# Recognizing a charged surface on a Curtobacterium DUF6841 protein

A surface rich in charged groups is already well served by water, and a binder must compensate for the water it displaces. This site on a DUF6841 domain-containing protein from Curtobacterium posed that problem: its strands and loops mingled carboxylates with arginines and scattered nonpolar side chains. All structures and binding effects described here were computed predictions, and none should be taken as an experimental result.

Target sequence: MHDISHTTRPTAELTEWFFDDYLPAWTGAALRDDPAFIGAYWASPLWVGDDHGAATLMPDDNAVRQWAAGTFARLRDSGYARTEVLDRRVVAHTTNGGTVEVLWSRVRHDGTEIERLAVHFTVMRTQAGIRAVAIQALGTDASTL

Starting antibody Fv: VH: QVQLQESGPGLVKPSETLSLTCTVSGFSHKYYFDHWVRQAPGKGLEWLGVIDSLEITFYNTPFTSRLTISVDTSKNQFSLKLSSVTAADTAVYYCARNPGQGFDHWGQGTLVTVSS VL: EIVLTQSPDFQSVTPKEKVTITCRASQSVFHTLHWYQQKPDQSPKLLIKHASGLLSGIPSRFSGSGSGTDFTLTINSLEAEDAATYYCQQSKSSPQTFGQGTKLEIK

Here is the predicted structure of the unmutated complex.
Amino acid sequence: MHDISHTTRPTAELTEWFFDDYLPAWTGAALRDDPAFIGAYWASPLWVGDDHGAATLMPDDNAVRQWAAGTFARLRDSGYARTEVLDRRVVAHTTNGGTVEVLWSRVRHDGTEIERLAVHFTVMRTQAGIRAVAIQALGTDASTL
Amino acid sequence: QVQLQESGPGLVKPSETLSLTCTVSGFSHKYYFDHWVRQAPGKGLEWLGVIDSLEITFYNTPFTSRLTISVDTSKNQFSLKLSSVTAADTAVYYCARNPGQGFDHWGQGTLVTVSS
Amino acid sequence: EIVLTQSPDFQSVTPKEKVTITCRASQSVFHTLHWYQQKPDQSPKLLIKHASGLLSGIPSRFSGSGSGTDFTLTINSLEAEDAATYYCQQSKSSPQTFGQGTKLEIK
């Protein structure tokens, strides 16, 4: 009889990829102003969404890089130093992908909060490696998911 | 286990420089914030300033001309220098490190007395 | 700078009572407010961060609530070991600031 309960090894792998690899790399790329580096973690095409209209498709590496560059510029102007994870929920749906829900605070070099976001990532193992393929972000005042 | 320990002279003469070092062990985050907080006898807590893991500093307004916070990443240490001290600078000095917000790791505190 | 004002400054309380301590900010700090306990001759201990997030290892009788300018730390069924001074602290804006403290004594 097949066990249909939640699998723990693929969830652990996705959690490690996201929190031990991707997040520190994103922070490093943001601080260096190196948006091209993020392409090792975000796919193209990439769907992005928020509360400000229809979802936007980033169709290629250049569009993804430009979107990352815009985000880095805005955060640099606000004094961005790193991201603090306040809550998380990770579910592997297959051995090759899942979702990461995260609540995080973007923190300035002086230790104060820039913004707080609830973010949903769809993550897939592609032929190029593990990549985020869709990202949805919502500004929030919450302390938990 | 994360541990922080302040060290330095417990007695400093007026007009001289108060100098303290905090040694950190067991902390595994790549990015972090190093804080100094003090507490005058019988008084509340006062945030002095911060240096982050990229050596960017911010000081509380009354201290901007007298305070220097610095790091020695090879020794996993950060330091405080407060120049031109007076009796008003007598306090317990705490170091703290956090990966984000809220001071979850504190040193034990060291009393520094400014006395002639 | 954001001023944090705690109430009361001092309270004498009976074990098993519910105790409420408030912290009022001079301008909104959203949820970036944290609560500490400090016992005599000890370092402060973080109890709650981001208004309501109870840290691991802190007894469940402690809880926090509020957002914006008005925040509350609640101790349900106070125990003798809870005699301490309690501080709120904000990390919305630099300089980071603490409230003046609330001292609890057990009758």
């Amino acid at each position: 009889m097949h066990d249909i309960s939640h699998t723990t090894r693929p969830t652990a792998e996705l959690t490690e990829w996201f929190f031990d690899d991707y997040l520190p790399a994103w922070t490093g790329a943001a601080l260096r102003d190196d948006p091209a580096f993020i392409g090792a973690y975000w796919a193209s095409p990439l769907w992005v969404g928020d509360d400000h209209g229809a979802a936007t498709l980033m169709p290629d590496d250049n569009a993804v890089r430009q979107w990352a560059a815009g985000t880095f510029a805005r955060l640099r102007d606000s004094g961005y130093a790193r991201t603090e994870v306040l809550d998380r929920r990770v579910v592997a749906h297959t051995t090759n992908g899942g979702t990461v829900e995260v609540l995080w605070s973007r923190v300035r070099h002086d230790g104060t909060e820039i913004e707080r976001l609830a973010v949903h990532f769809t993550v897939m193992r592609t032929q190029a490696g593990i990549r985020a393929v869709a990202i949805q972000a919502l500004g929030t005042d919450a302390s938990t998911l | 286990q994360v541990q922080l320990q302040e060290s330095g002279p417990g007695l400093v003469k007026p007009s001289e420089t108060l100098s303290l070092t905090c040694t950190v062990s067991g902390f595994s985050h790549k990015y972090y914030f190093d804080h100094w907080v003090r507490q005058a006898p019988g008084k509340g807590l006062e945030w002095l300033g911060v240096i982050d893991s990229l050596e960017i500093t911010f000081y509380n307004t009354p201290f901007t001309s007298r305070l220097t916070i610095s790091v020695d990443t090879s020794k996993n240490q950060f330091s405080l220098k407060l120049s031109s001290v007076t009796a008003a600078d007598t306090a317990v000095y705490y170091c703290a490190r956090n990966p984000g917000q809220g001071f979850d790791h504190w040193g034990q505190g060291t009393l520094v007395t400014v006395s002639s | 700078e954001i001023v944090l004002t705690q109430s009361p400054d001092f309270q004498s309380v009976t074990p098993k009572e519910k105790v409420t301590i408030t912290c009022r900010a001079s301008q909104s700090v959203f949820h970036t407010l944290h609560w500490y306990q400090q016992k005599p001759d000890q370092s402060p201990k973080l109890l709650i961060k981001h208004a309501s997030g109870l840290l691991s290892g802190i007894p469940s009788r402690f809880s926090g609530s509020g957002s914006g300018t008005d925040f509350t730390l609640t101790i349900n069924s106070l125990e003798a070991e809870d005699a301490a001074t309690y501080y709120c602290q904000q990390s919305k804006s630099s300089p980071q600031t603490f409230g003046q403290g609330t001292k609890l004594e057990i009758k």

Antibody residues carry the prefix H: or L: for the heavy or light chain and are numbered sequentially along each; target residues have no prefix. Each candidate was compared with the parent sequence, the best design up to that point.

## 1. H:Q101S

In CDR-H3, H:Gln101 hydrogen-bonded to Glu84 and Ser105 through its side chain, lay against Val107, and also engaged Glu84 through its backbone. Serine was predicted to diminish binding greatly. No reliable binding geometry emerged, but serine was probably too short to span the same partners. Glutamine was retained.

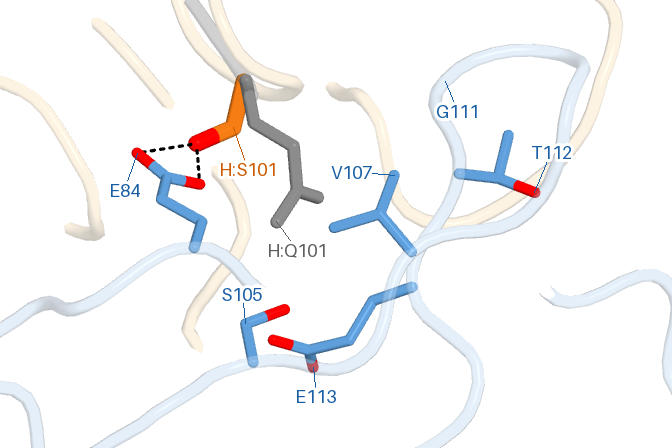
H:Q101S near Glu84, Ser105 and Val107, with the old side chain in gray, the new one in orange and target residues in blue. In every panel, a dashed line is a polar contact in that particular model; the text follows the consensus of the predictions, so the two can differ.

## 2. L:H50T

L:His50, in CDR-L2, hydrogen-bonded to Glu84 and Arg116 and rested on Leu86. The threonine candidate was far inferior by the score and was dropped. Its placement on the target was uncertain. An imidazole can donate and accept hydrogen bonds across its ring, which may have suited it to linking oppositely charged residues.

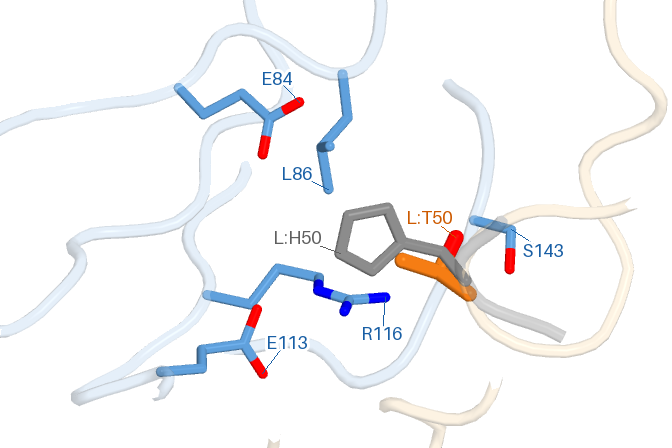
L:H50T with Glu84, Leu86 and Arg116.

## 3. L:S91H

L:Ser91 of CDR-L3 formed a main-chain to main-chain hydrogen bond with Glu113. A change to histidine was predicted to diminish binding sharply, so serine stayed. The complex could not be modelled with confidence. Such close approach between backbones may have left too little room for a ring.

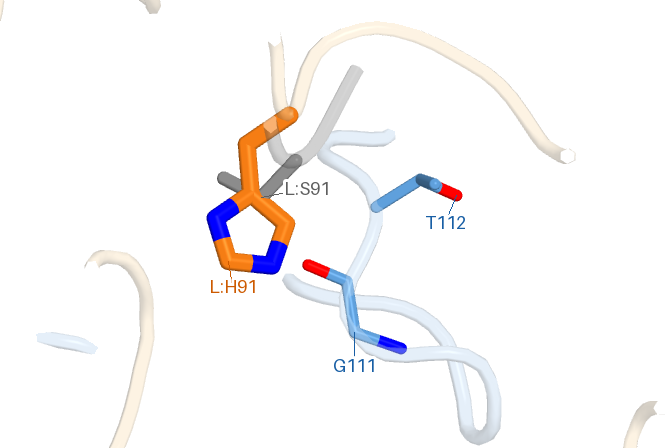
L:S91H beside Gly111 and Thr112.

## 4. L:K92F

The adjacent L:Lys92 only grazed Arg108, Thr112 and Glu113. With phenylalanine there, the candidate was far inferior by the score and was set aside. It had no dependable pose, and lysine's faint contacts did not explain so large an effect.

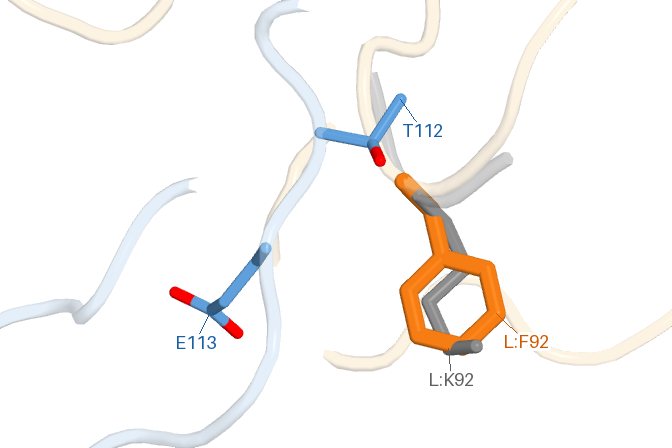
L:K92F laid onto the parent sequence's pose, near Thr112 and Glu113.

## 5. L:F30R

In CDR-L1, L:Phe30 made only marginal contact with Asp141. Arginine in its place was predicted to boost binding, and this candidate became the parent sequence. L:Arg30 lay against Asp141 and formed a salt bridge with it. The gain probably came from giving a loop carboxylate a complementary charge, which a phenyl ring could not supply.

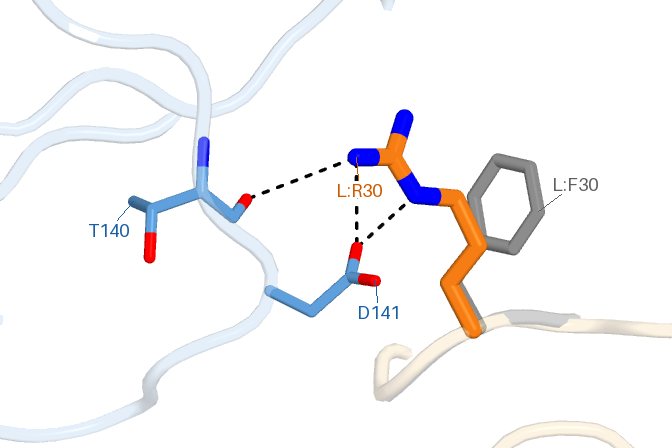
L:F30R with Thr140 and Asp141.

## 6. L:K92F

Phenylalanine again replaced L:Lys92, at the fringe of Arg108, Thr112 and Glu113, now with L:Arg30 present. The candidate was inferior by the score, and lysine was kept. The ring made similarly faint contacts, but H:Gln101 exchanged its side-chain contacts with Glu84, Ser105 and Val107 for Glu113 and the Gly111 backbone, while L:Thr32 gained a hydrogen bond to Glu113. The cost may therefore have been indirect, arising from a disturbed polar network nearby.

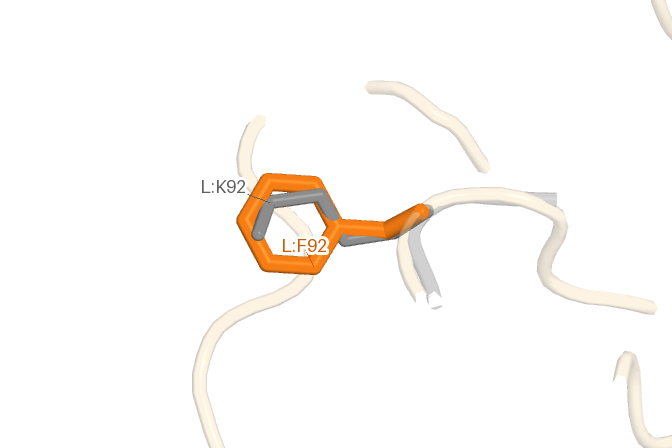
L:K92F, with no target residue close enough to be drawn.

## 7. H:F33K

H:Phe33, in CDR-H1, nestled among Ala81, Arg82, Val107, His109 and Gly111. Lysine was predicted to diminish binding severely and was not adopted. No trustworthy pose was obtained. A flexible chain presumably could not reproduce the ring's broad packing, and its charge may have been repelled by Arg82.

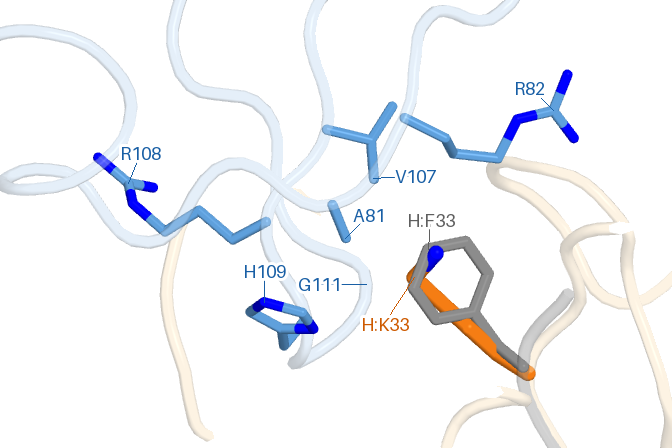
H:F33K among Ala81, Arg82, Val107, His109 and Gly111.

## 8. L:T32K

L:Thr32 of CDR-L1, which sat against Glu113, was changed to lysine. By the score this candidate was far inferior, and threonine remained. The model gave no settled arrangement of the complex. Although lysine complements glutamate in charge, its long side chain may not have fitted where threonine was already in contact.

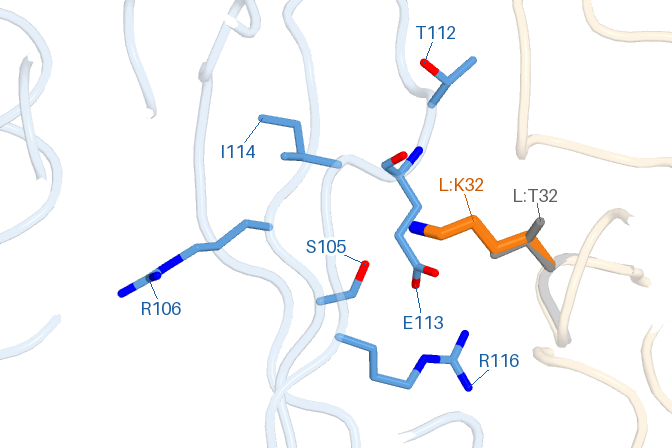
L:T32K laid onto the parent sequence's pose, near Ser105, Glu113 and Arg116.

## 9. L:G53I

L:Gly53, in CDR-L2, had no persistent contact with the target. The isoleucine candidate was superior by the score, and the change joined L:F30R in the parent sequence. L:Ile53 leaned against Ser143, which gained a hydrogen bond with the L:His50 backbone and lost one with L:Ser52. The added side chain probably filled unused space and helped seat this target loop.

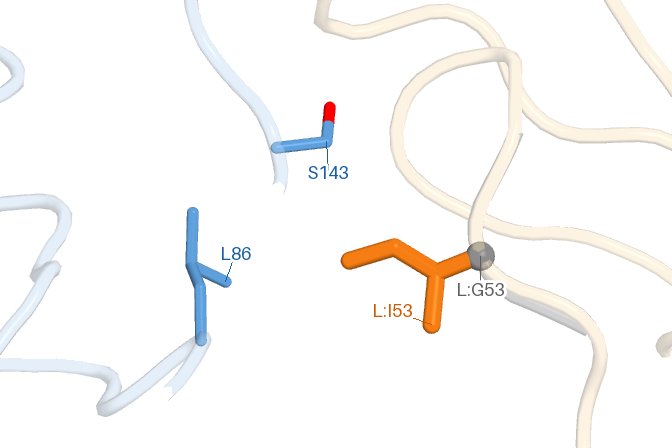
L:G53I with Leu86 and Ser143.

## 10. L:H31Y

In CDR-L1, L:His31 touched Asp141 and hydrogen-bonded to its backbone. Tyrosine was predicted to diminish binding and was not carried forward. It preserved the packing without the hydrogen bond, and L:His50 no longer packed against Arg116. The larger ring may have been awkward to accommodate so near the target loop.

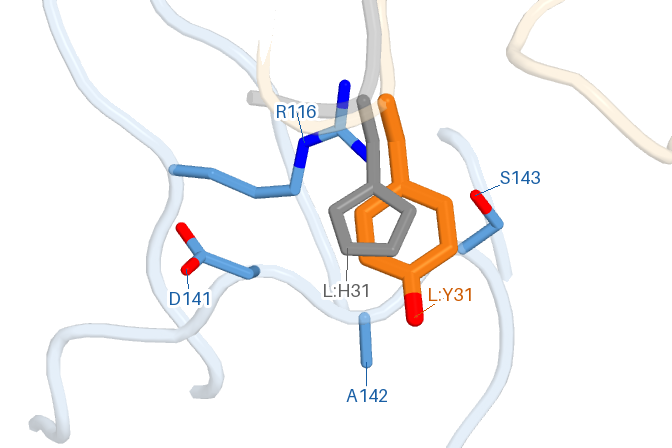
L:H31Y beside Arg116, Asp141, Ala142 and Ser143.

## 11. L:H50D

Aspartate replaced L:His50, which in this parent sequence hydrogen-bonded to Glu84 and Arg116, lay against Leu86 and Arg116, and held Ser143 through its backbone. The candidate was far inferior by the score, so histidine stayed.

L:Asp50 formed a salt bridge with Arg116 and kept the backbone bond, but lost Glu84 and Leu86. The H:Gln101 side chain also left its usual partners for the Gly111 backbone, while L:His31 gained hydrogen bonds to Glu113 and Arg116. The new ion pair apparently could not repay the loss of the ring and the placement of a negative charge near Glu84.

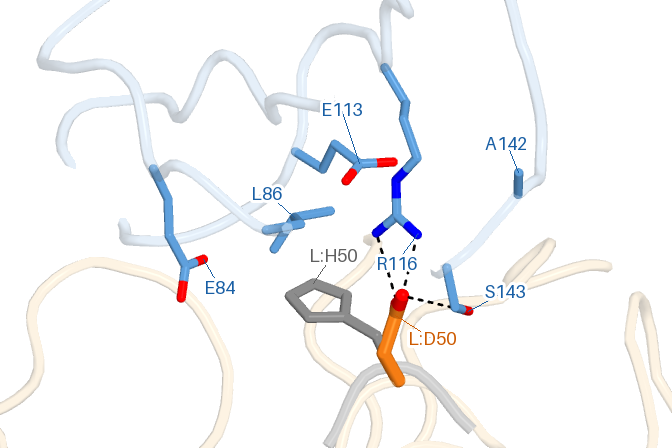
L:H50D with Glu84, Leu86, Arg116 and Ser143.

## 12. L:K49L

The framework residue L:Lys49 formed a salt bridge with Glu84. Changing it to leucine was predicted to diminish binding, and lysine was retained. Leucine scarcely reached Glu84 and had no charge to offer it. The missing ion pair was the likely cause, suggesting that recognition extended beyond the CDRs.

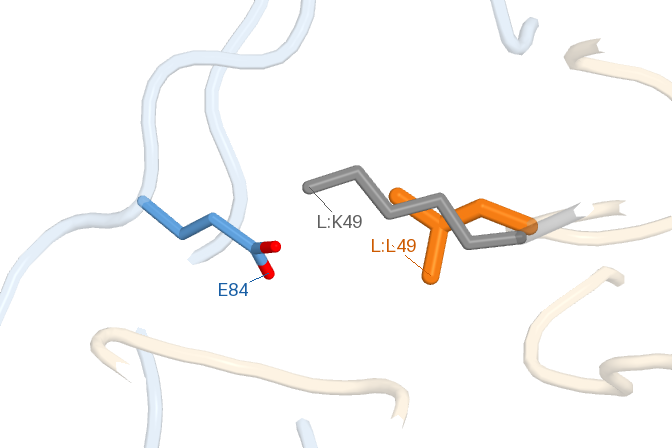
L:K49L beside Glu84.

## 13. H:V50S

H:Val50, in CDR-H2, rested against Asp110. Serine made the candidate inferior by the score, leaving valine in place. The smaller residue had no lasting target contact. Even a charged residue presents surface for close packing, and valine's bulk seemed more useful here than a hydroxyl that found no partner on the target.

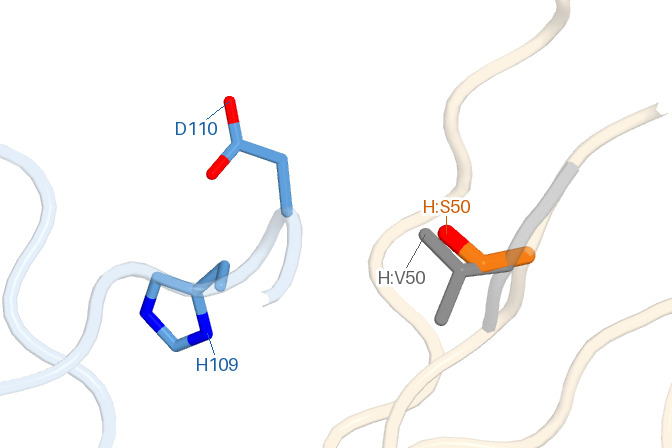
H:V50S with His109 and Asp110.

## 14. H:Q101S

Serine again replaced H:Gln101, the partner of Glu84, Ser105 and Val107, this time alongside L:Arg30 and L:Ile53. The change was predicted to diminish binding greatly and was discarded. Only the backbone hydrogen bond to Glu84 survived. Because that bond persisted, the result pointed to the reach and amide group of glutamine as the important features.

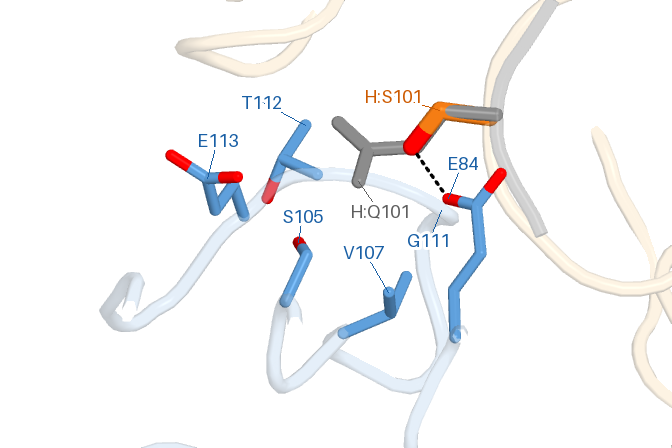
H:Q101S with Glu84, Ser105 and Val107.

## 15. L:H31G

L:His31, still touching Asp141 and bonded to its backbone, was changed to glycine. This candidate was superior by the score and became the parent sequence. The L:Gly31 backbone hydrogen-bonded to Arg116, while L:Arg30 gained a hydrogen bond to the Thr140 backbone and further packing against Asp141. Taken with the tyrosine result, this suggested that space or backbone freedom was worth more here than the contacts of a ring.

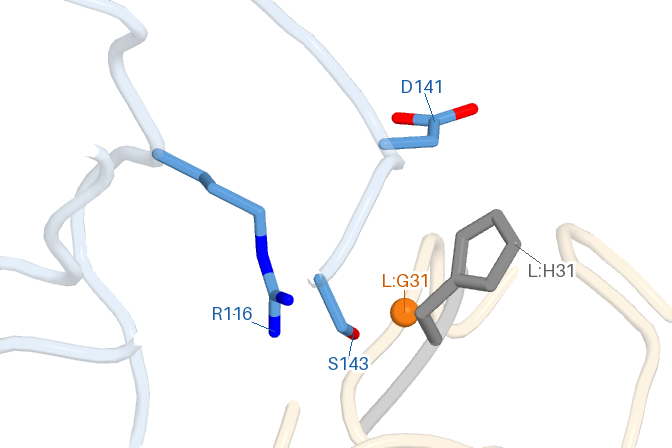
L:H31G near Arg116, Asp141 and Ser143.

## 16. H:Y31D

H:Tyr31 of CDR-H1 lay against Arg82 and the helical residues Thr27 and Leu31. The aspartate candidate was about level by the score, and the parent sequence was unchanged. H:Asp31 bonded to Arg82 through its backbone, and H:Leu54 lost contact with Leu31. L:Arg30 traded its Thr140 hydrogen bond and Asp141 salt bridge for a salt bridge with Glu113 and a bond to the Ile114 backbone. These gains and losses may have roughly cancelled.

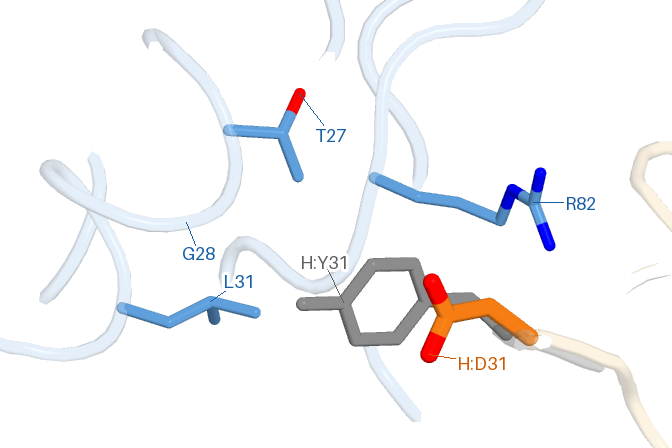
H:Y31D with Thr27, Gly28, Leu31 and Arg82.

## The resulting design and the preferences of the site

The best design overall was candidate 15, which combined L:F30R, L:G53I and L:H31G. It was far superior to the starting antibody by the score, and its interface was predicted with confidence.

Final sequence: VH: QVQLQESGPGLVKPSETLSLTCTVSGFSHKYYFDHWVRQAPGKGLEWLGVIDSLEITFYNTPFTSRLTISVDTSKNQFSLKLSSVTAADTAVYYCARNPGQGFDHWGQGTLVTVSS VL: EIVLTQSPDFQSVTPKEKVTITCRASQSVRGTLHWYQQKPDQSPKLLIKHASILLSGIPSRFSGSGSGTDFTLTINSLEAEDAATYYCQQSKSSPQTFGQGTKLEIK

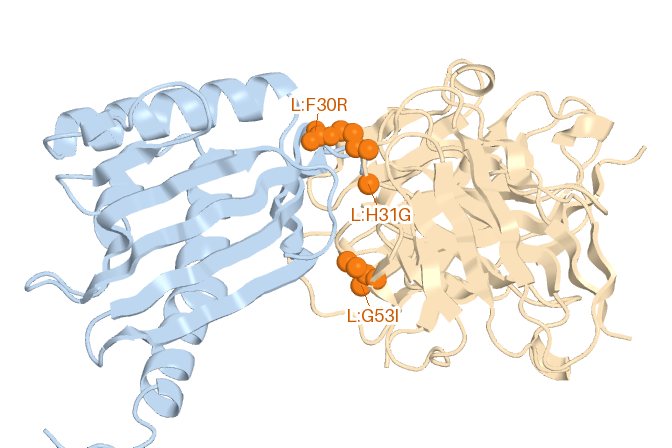
The whole final complex, with the target in pale blue, the antibody in pale orange and the changes L:F30R, L:H31G and L:G53I marked by orange spheres.

The predictions favored a polar network around Glu84: a long amide at H:101 that also reached Ser105, an imidazole at L:50 that linked Glu84 to Arg116, and a positive charge at L:49. Beside it, they favored an aromatic ring at H:33 against Val107 and its neighbors, and a branched nonpolar residue at H:50 against Asp110. Along the loop from Thr140 to Ser143, the preferred residues were arginine at L:30 for charge pairing, glycine at L:31 for apparent clearance, and isoleucine at L:53 for packing. H:31 accepted either tyrosine or aspartate.

The predictions disfavored shortening H:Gln101 or H:Val50, replacing L:His50 with a small polar or acidic residue, and exchanging L:Lys49 or L:Lys92 for a hydrophobic one. They also disfavored tyrosine at L:31, histidine at L:91, and lysine at L:32 or H:33. An opposite charge on the target was not enough to justify a charged side chain: in these models, a new salt bridge helped where it extended the interface and left the existing network intact.